Interviewer: What is the target?

Designer: A peflin-like protein from Rhipicephalus, possibly just one domain of it.

Interviewer: And the site?

Designer: A mostly helical surface mixing hydrophobic and charged side chains, faced by a two-helix, 63-residue minibinder. All the structures and effects here are computed predictions, judged at the interface, and none is measured.

Interviewer: The target sequence is: MDSRVVEEFIRRVGQRRTHPPIYLRTAALVLEFCTIRGATDCDDLLNMGCQAIQYWASVFQEFDLDRSGFVSNRGLEAALRECGYPVTGDLLACLCGVYSKDGRVFVDVFVKVCAVVGSVCP

The starting binder is: MSKRQEILGKLLKKFIRRWPRAADELDEAGEPDADELVQRMFRQMVREFKALYRKKVAAEDAQ

Computed backbone of the complex, before any changes:
Amino acid sequence: MDSRVVEEFIRRVGQRRTHPPIYLRTAALVLEFCTIRGATDCDDLLNMGCQAIQYWASVFQEFDLDRSGFVSNRGLEAALRECGYPVTGDLLACLCGVYSKDGRVFVDVFVKVCAVVGSVCP
Amino acid sequence: MSKRQEILGKLLKKFIRRWPRAADELDEAGEPDADELVQRMFRQMVREFKALYRKKVAAEDAQ
């Protein structure tokens, strides 16, 4: 992926108040997810990427009831199931061991998990 | 839980253990193009995952 496309994506996400702040690596993985899902040109990538973040952020907000910017490990499980991903107890433990910090999963991390899992799931 | 979901879950667990470590190793190497290398490795690992998933599902369906 051209790094200029990733940087432009970050600029577009940062211009939208409805999108959570995301880091460069997360943005790059969202665009890879979009490529894997069939996006073919820069405009398609950027539009699909913004739509994906908007969707995942909306799901996250359903489980971040106090608007803290993070969910619990159980909140992560519920949010991933809402997205349609098959989360077992073993998989959840693995995800939390990698991505949870002190029982908390922050929104940037949730978006990253969705992009990673969504890239490999049929 | 279906057999396909069981296969997917096992492969996902392996992927989640391997991918973040591989990405961290590239970042720690300090290469100026680390983000591009990470993206390329991600694409390759996803391709391998999907190929293995399809192979395991096909083997299960043949039983």

Each trial edits the best binder so far, the parent sequence. What do K13V and A23D do?

Designer: Binder Lys13 forms a salt bridge with target Asp90 and touches Cys94; binder Ala23 grazes target Arg25. Predicted affinity decreases. Val13 meets target Asp90 and Leu91, while Asp23 pairs with Arg25. One salt bridge replaces another, and the contacts don't reveal which edit costs.

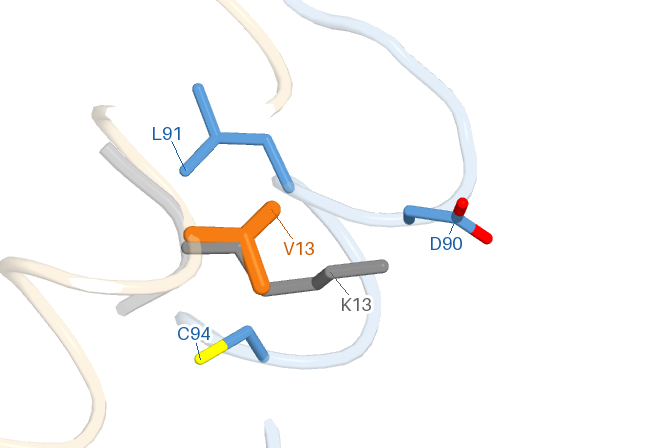
K13V beside target Asp90, Leu91 and Cys94, with the old side chain gray, the new orange and the target blue. Dashes in these pictures mark polar contacts in a single prediction; the description keeps to bonds found in a majority of the models.

Interviewer: What about L12F and R43L?

Designer: Binder Leu12 rests on target Leu91, and binder Arg43 pairs with target Glu32. The variant falls far behind in the prediction, with no reliable placement. Crowding by the ring or the missing charge could be responsible.

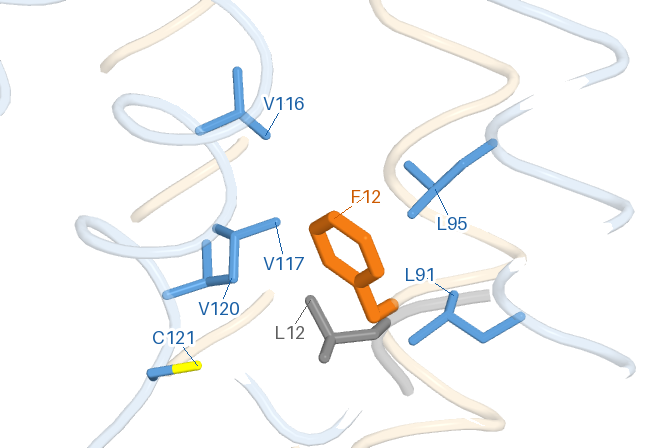
L12F with target Leu91, Val117 and Val120.

Interviewer: And L8H with V38Q?

Designer: Binder Leu8 touches target Cys121 and Pro122; binder Val38 leans on target Arg25. Predicted affinity increases, so both edits enter the parent sequence. His8 keeps Cys121 and hydrogen-bonds to the target's Val120 backbone, which leucine's side chain cannot do. That may explain the gain, though Gln38, only brushing Arg25, could contribute.

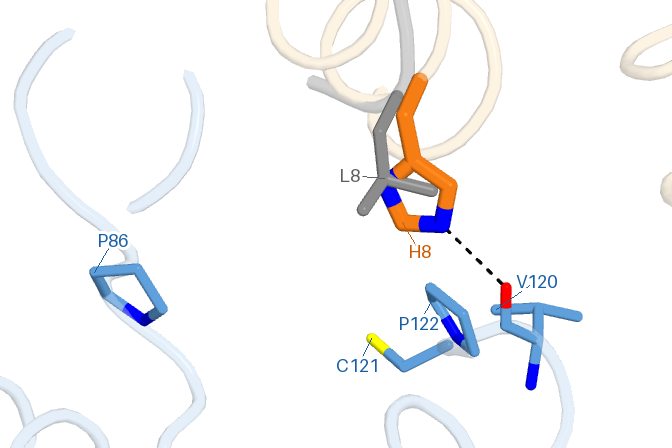
L8H with target Val120, Cys121 and Pro122.

Interviewer: How do F15Y and D27Q fare?

Designer: Binder Phe15 lies against target Val116 and Val120, and binder Asp27 pairs with target Arg25. The edits are expected to reduce affinity sharply. Tyr15 makes no lasting contact, and Gln27 loses the salt bridge. A hydroxyl may fit poorly between valines, but either loss could matter.

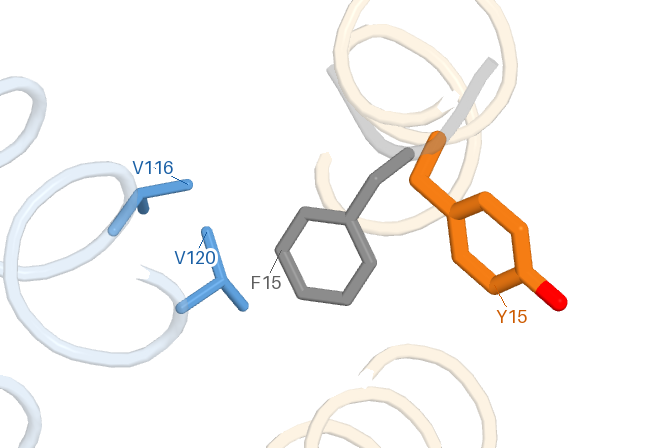
F15Y with target Val116 and Val120.

Interviewer: What happens with V46Y and K50Y?

Designer: Binder Val46 nestles against target Ile36, Ser119 and Val120; binder Lys50 now just skims Ile36 and Ser119. This is predicted to be very harmful, leaving the binder's position uncertain. Tyrosine may be too large for the valine's space.

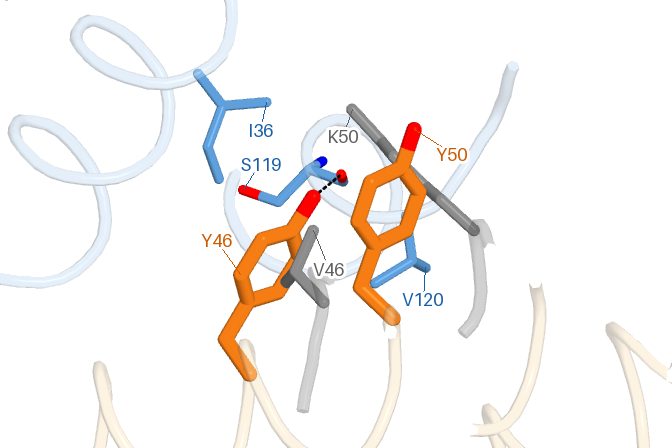
V46Y and K50Y with target Ile36, Ser119 and Val120.

Interviewer: And F15E with D35M?

Designer: Binder Phe15 covers target Val116 and Val120, and binder Asp35 pairs with target Arg25. Predicted affinity decreases steeply. Met35 reaches target Ser3, Val6, Leu24 and Ala28, but Glu15 holds no steady contact. Putting a charge against the valines is the likelier problem.

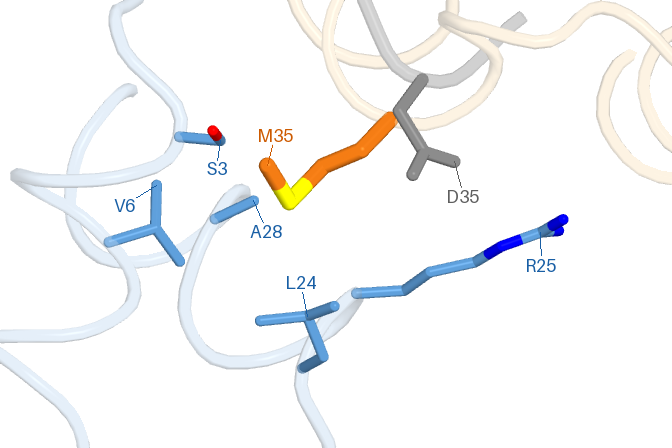
D35M with target Val6, Leu24, Arg25 and Ala28.

Interviewer: What of D35Y and R43N?

Designer: Binder Asp35 and Arg43 form salt bridges with target Arg25 and Glu32, respectively. The variant comes out far behind in the prediction. Tyr35 hydrogen-bonds to target Ser3 and touches Val6, Leu24 and Ala28; Asn43 hydrogen-bonds to Glu32. These neutral contacts apparently cannot replace both charge pairs.

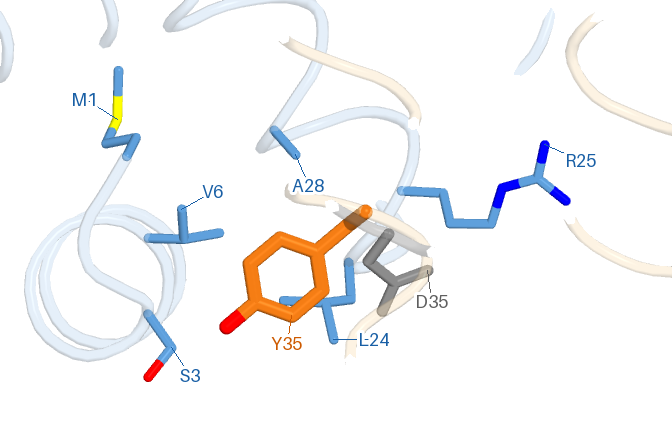
D35Y with target Ser3, Val6, Leu24 and Ala28.

Interviewer: How about F15Q and R17L?

Designer: Binder Phe15 sits on target Val116 and Val120, and binder Arg17 on target Cys94. A large drop in affinity is predicted, and no dependable complex emerges. Losing the hydrophobic ring again looks suspect, although Leu17 may share the blame.

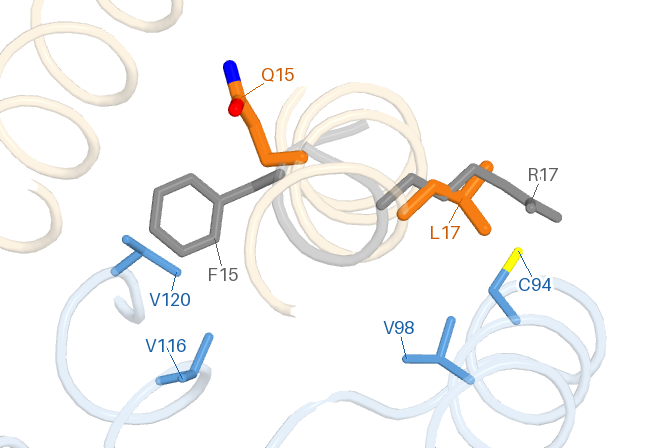
R17L and F15Q with target Cys94, Val116 and Val120.

Interviewer: And Q38N with F42V?

Designer: Binder Gln38 brushes target Arg25, while binder Phe42 spans target Leu29, Glu32, Ile36, Val116 and Ser119. The pair is expected to reduce affinity greatly, and the binding arrangement is unresolved. Valine probably leaves a hollow where the ring sat.

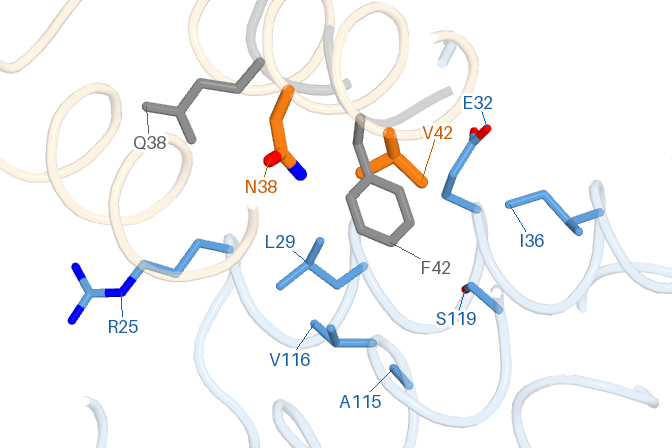
F42V and Q38N with target Arg25, Leu29, Ile36 and Val116.

Interviewer: What does K13V do alongside L26I?

Designer: Binder Lys13 pairs with target Asp90 and touches Leu91 and Cys94; binder Leu26 has no regular contact. This comes out ahead in the prediction, and both edits stay. Val13 packs against those same target residues, while Ile26 remains off the interface. The salt bridge seems dispensable, but K13V fell behind with A23D in an earlier parent sequence, so context may matter.

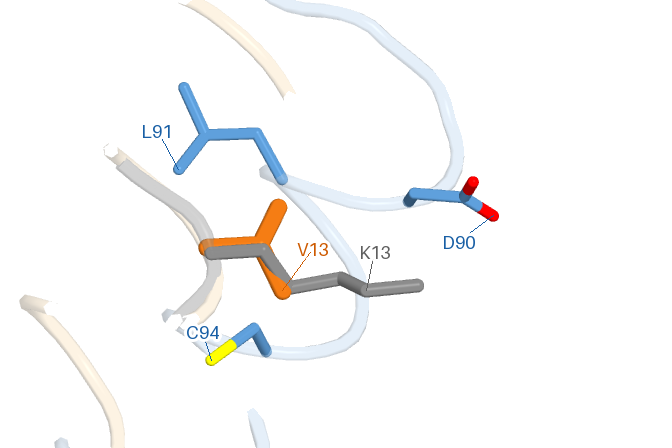
K13V with target Asp90, Leu91 and Cys94.

Interviewer: What about P20N and Q39P?

Designer: Binder Pro20 touches target Val98. Binder Gln39 touches target Ala28 and hydrogen-bonds to the Met1 backbone. The edits are predicted to be harmless, without a gain, and aren't kept. Asn20 adds a hydrogen bond to target Tyr99, while Pro39 meets Ala28 and Glu32 but loses Met1. The changes may cancel.

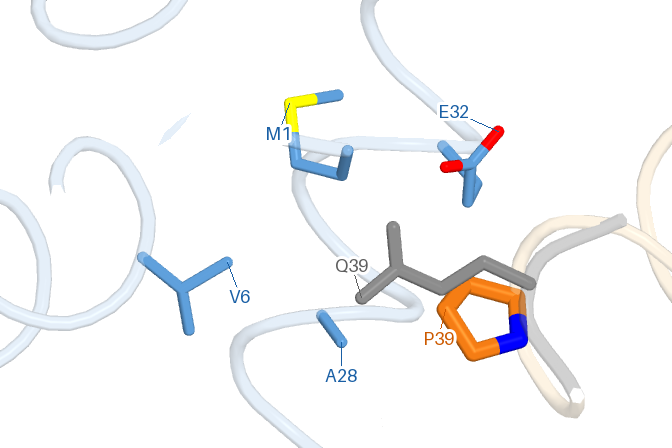
Q39P with target Met1, Ala28 and Glu32.

Interviewer: And M41E with L52E?

Designer: Neither binder Met41 nor Leu52 consistently touches the target. Predicted affinity is about unchanged, so the parent sequence stands. The glutamates also stay clear, which probably explains the indifference.

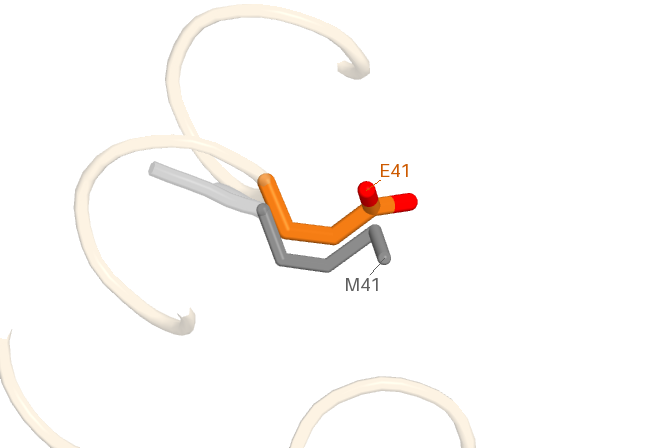
M41E, with no target residue near enough to draw.

Interviewer: How do L12Y and Q38R fare?

Designer: Binder Leu12 touches target Leu91, and binder Gln38 now hydrogen-bonds to target Arg25. Predicted affinity decreases heavily. Tyr12 adds contact with target Val120 and a hydrogen bond to the Val117 backbone. However, Arg38 brings positive charge beside Arg25, and binder Asp35 loses its salt bridge there. Repulsion is plausible, though both trials with a ring at binder position 12 have fared badly.

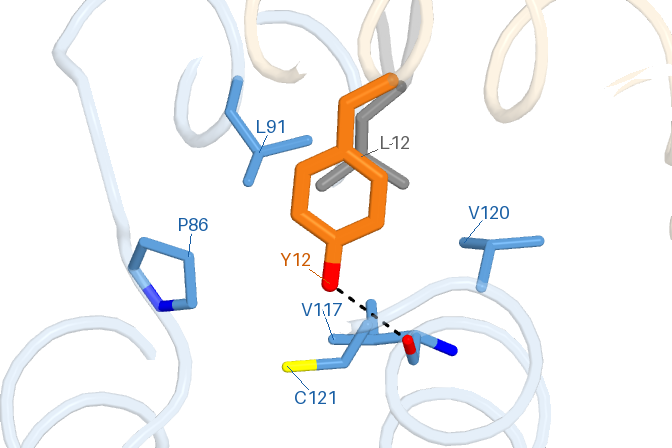
L12Y with target Leu91, Val117 and Val120.

Interviewer: What happens with D35L and Q38M?

Designer: Binder Asp35 and Gln38 both engage target Arg25, by salt bridge and hydrogen bond. The prediction is roughly level, and neither edit is adopted here. Leu35 contacts target Val6, Leu24, Arg25 and Ala28; Met38 contacts Arg25 and Leu29. Hydrophobic packing may just offset the lost polar bonds.

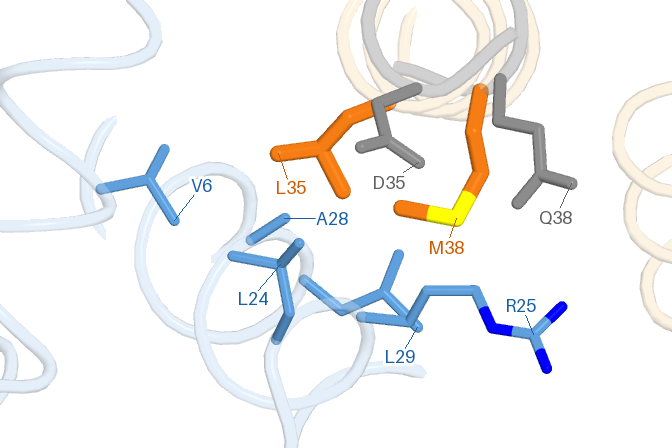
D35L and Q38M with target Val6, Leu24, Arg25 and Leu29.

Interviewer: And D35L with K50W?

Designer: Binder Asp35 pairs with target Arg25, and binder Lys50 hardly reaches target Ile36 and Ser119. These edits are expected to enhance affinity, and both are carried forward. Leu35 covers the same patch as before. Trp50 hydrogen-bonds to the target's Ser119 backbone and lies across Val120, Cys121 and Pro122. Its broad ring plausibly helps, but this variant also retains Gln38, so the credit is uncertain.

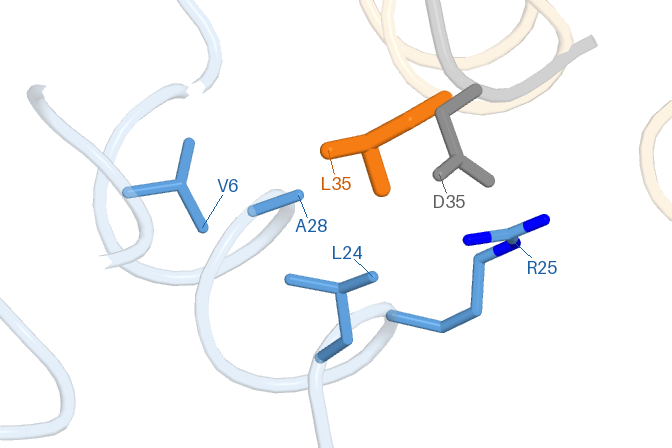
D35L with target Val6, Leu24, Arg25 and Ala28.

Interviewer: What of A34R and V46Y?

Designer: Binder Ala34 grazes target Arg25; binder Val46 touches target Ile36, Ser119 and Val120. The combination is predicted to be strongly harmful. Arg34 finds no stable partner, and Tyr46 loses Val120. Binder Phe42 also loses target Ile36, and binder Trp50 its hydrogen bond, suggesting that tyrosine crowds its neighbors.

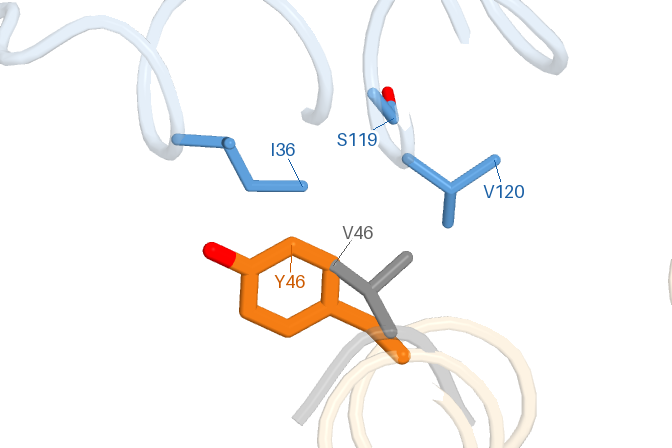
V46Y with target Ile36, Ser119 and Val120.

Interviewer: How about P20L and Q39S?

Designer: Binder Pro20 touches target Val98, and binder Gln39 hydrogen-bonds to the backbone of target Met1 and Ala28. The variant comes out behind in the prediction. Leu20 adds target Tyr99; Ser39 keeps Met1 and trades the Ala28 bond for one to Glu32. Binder Phe15 loses target Val116 and binder Phe42 loses Ile36, so the central packing may loosen.

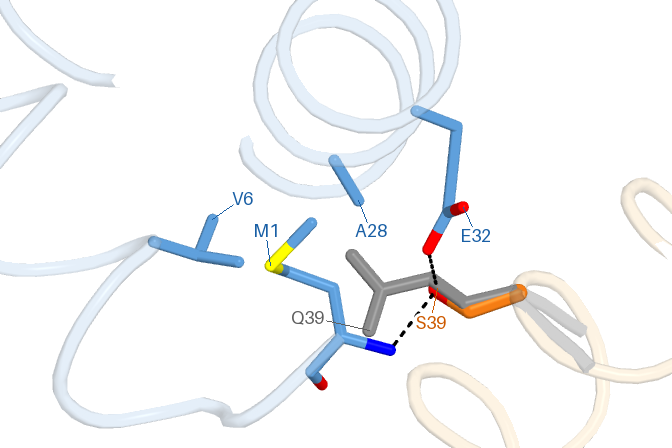
Q39S with target Met1, Ala28 and Glu32.

Interviewer: And F15R with A34P?

Designer: Binder Phe15 packs against target Val116 and Val120, while binder Ala34 skims target Arg25. Predicted affinity decreases drastically, with no trustworthy docking. Arginine likely suits the valines poorly, and proline could disturb the binder's second helix.

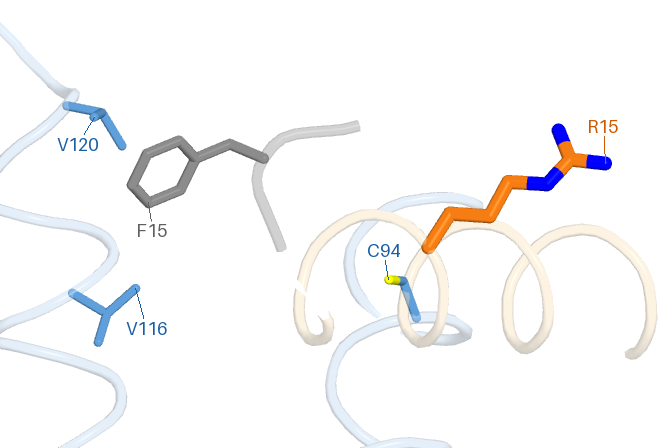
F15R, overlaid on the earlier design's pose, with target Cys94, Val116 and Val120.

Interviewer: Which design is best overall?

Designer: The one carrying L8H, K13V, L26I, D35L, V38Q and K50W. It is far ahead of the start in the prediction, with a confidently modelled interface.

Its sequence is: MSKRQEIHGKLLVKFIRRWPRAADEIDEAGEPDALELQQRMFRQMVREFWALYRKKVAAEDAQ

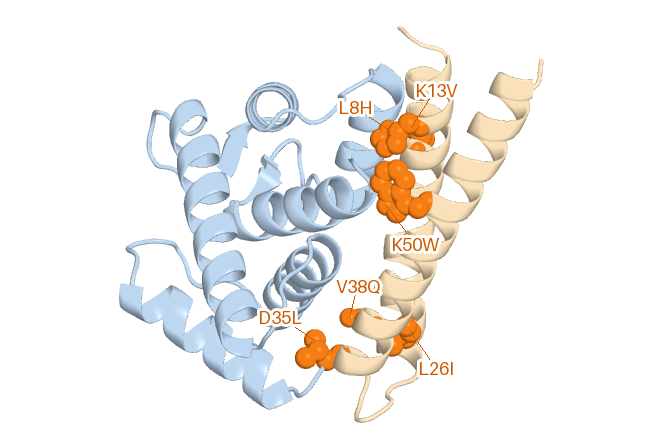
The final complex, with the target pale blue, the binder pale orange and changed side chains as orange spheres.

Interviewer: What does this target want from a binder?

Designer: The predictions favor a fitted hydrophobic center: binder Phe15 and Phe42 over target Val116, compact Val46 against Ile36 and Val120, and binder Leu12, Val13 and Ile16 around target Leu91. At the edges, they favor binder His8 and Trp50, which combine packing with hydrogen bonds to the target's backbone, and binder Leu35 on the target's Val6 and Leu24 patch. The best design also keeps binder Asp27 and Gln38 facing target Arg25, and binder Arg43 paired with target Glu32.

Because edits come in pairs, individual preferences remain inferences. On the binder, the predictions argue against polar or charged replacements for Phe15, shrinking Phe42, aromatic rings at positions 12 and 46, removing the Arg43 charge, and placing positive charge next to target Arg25.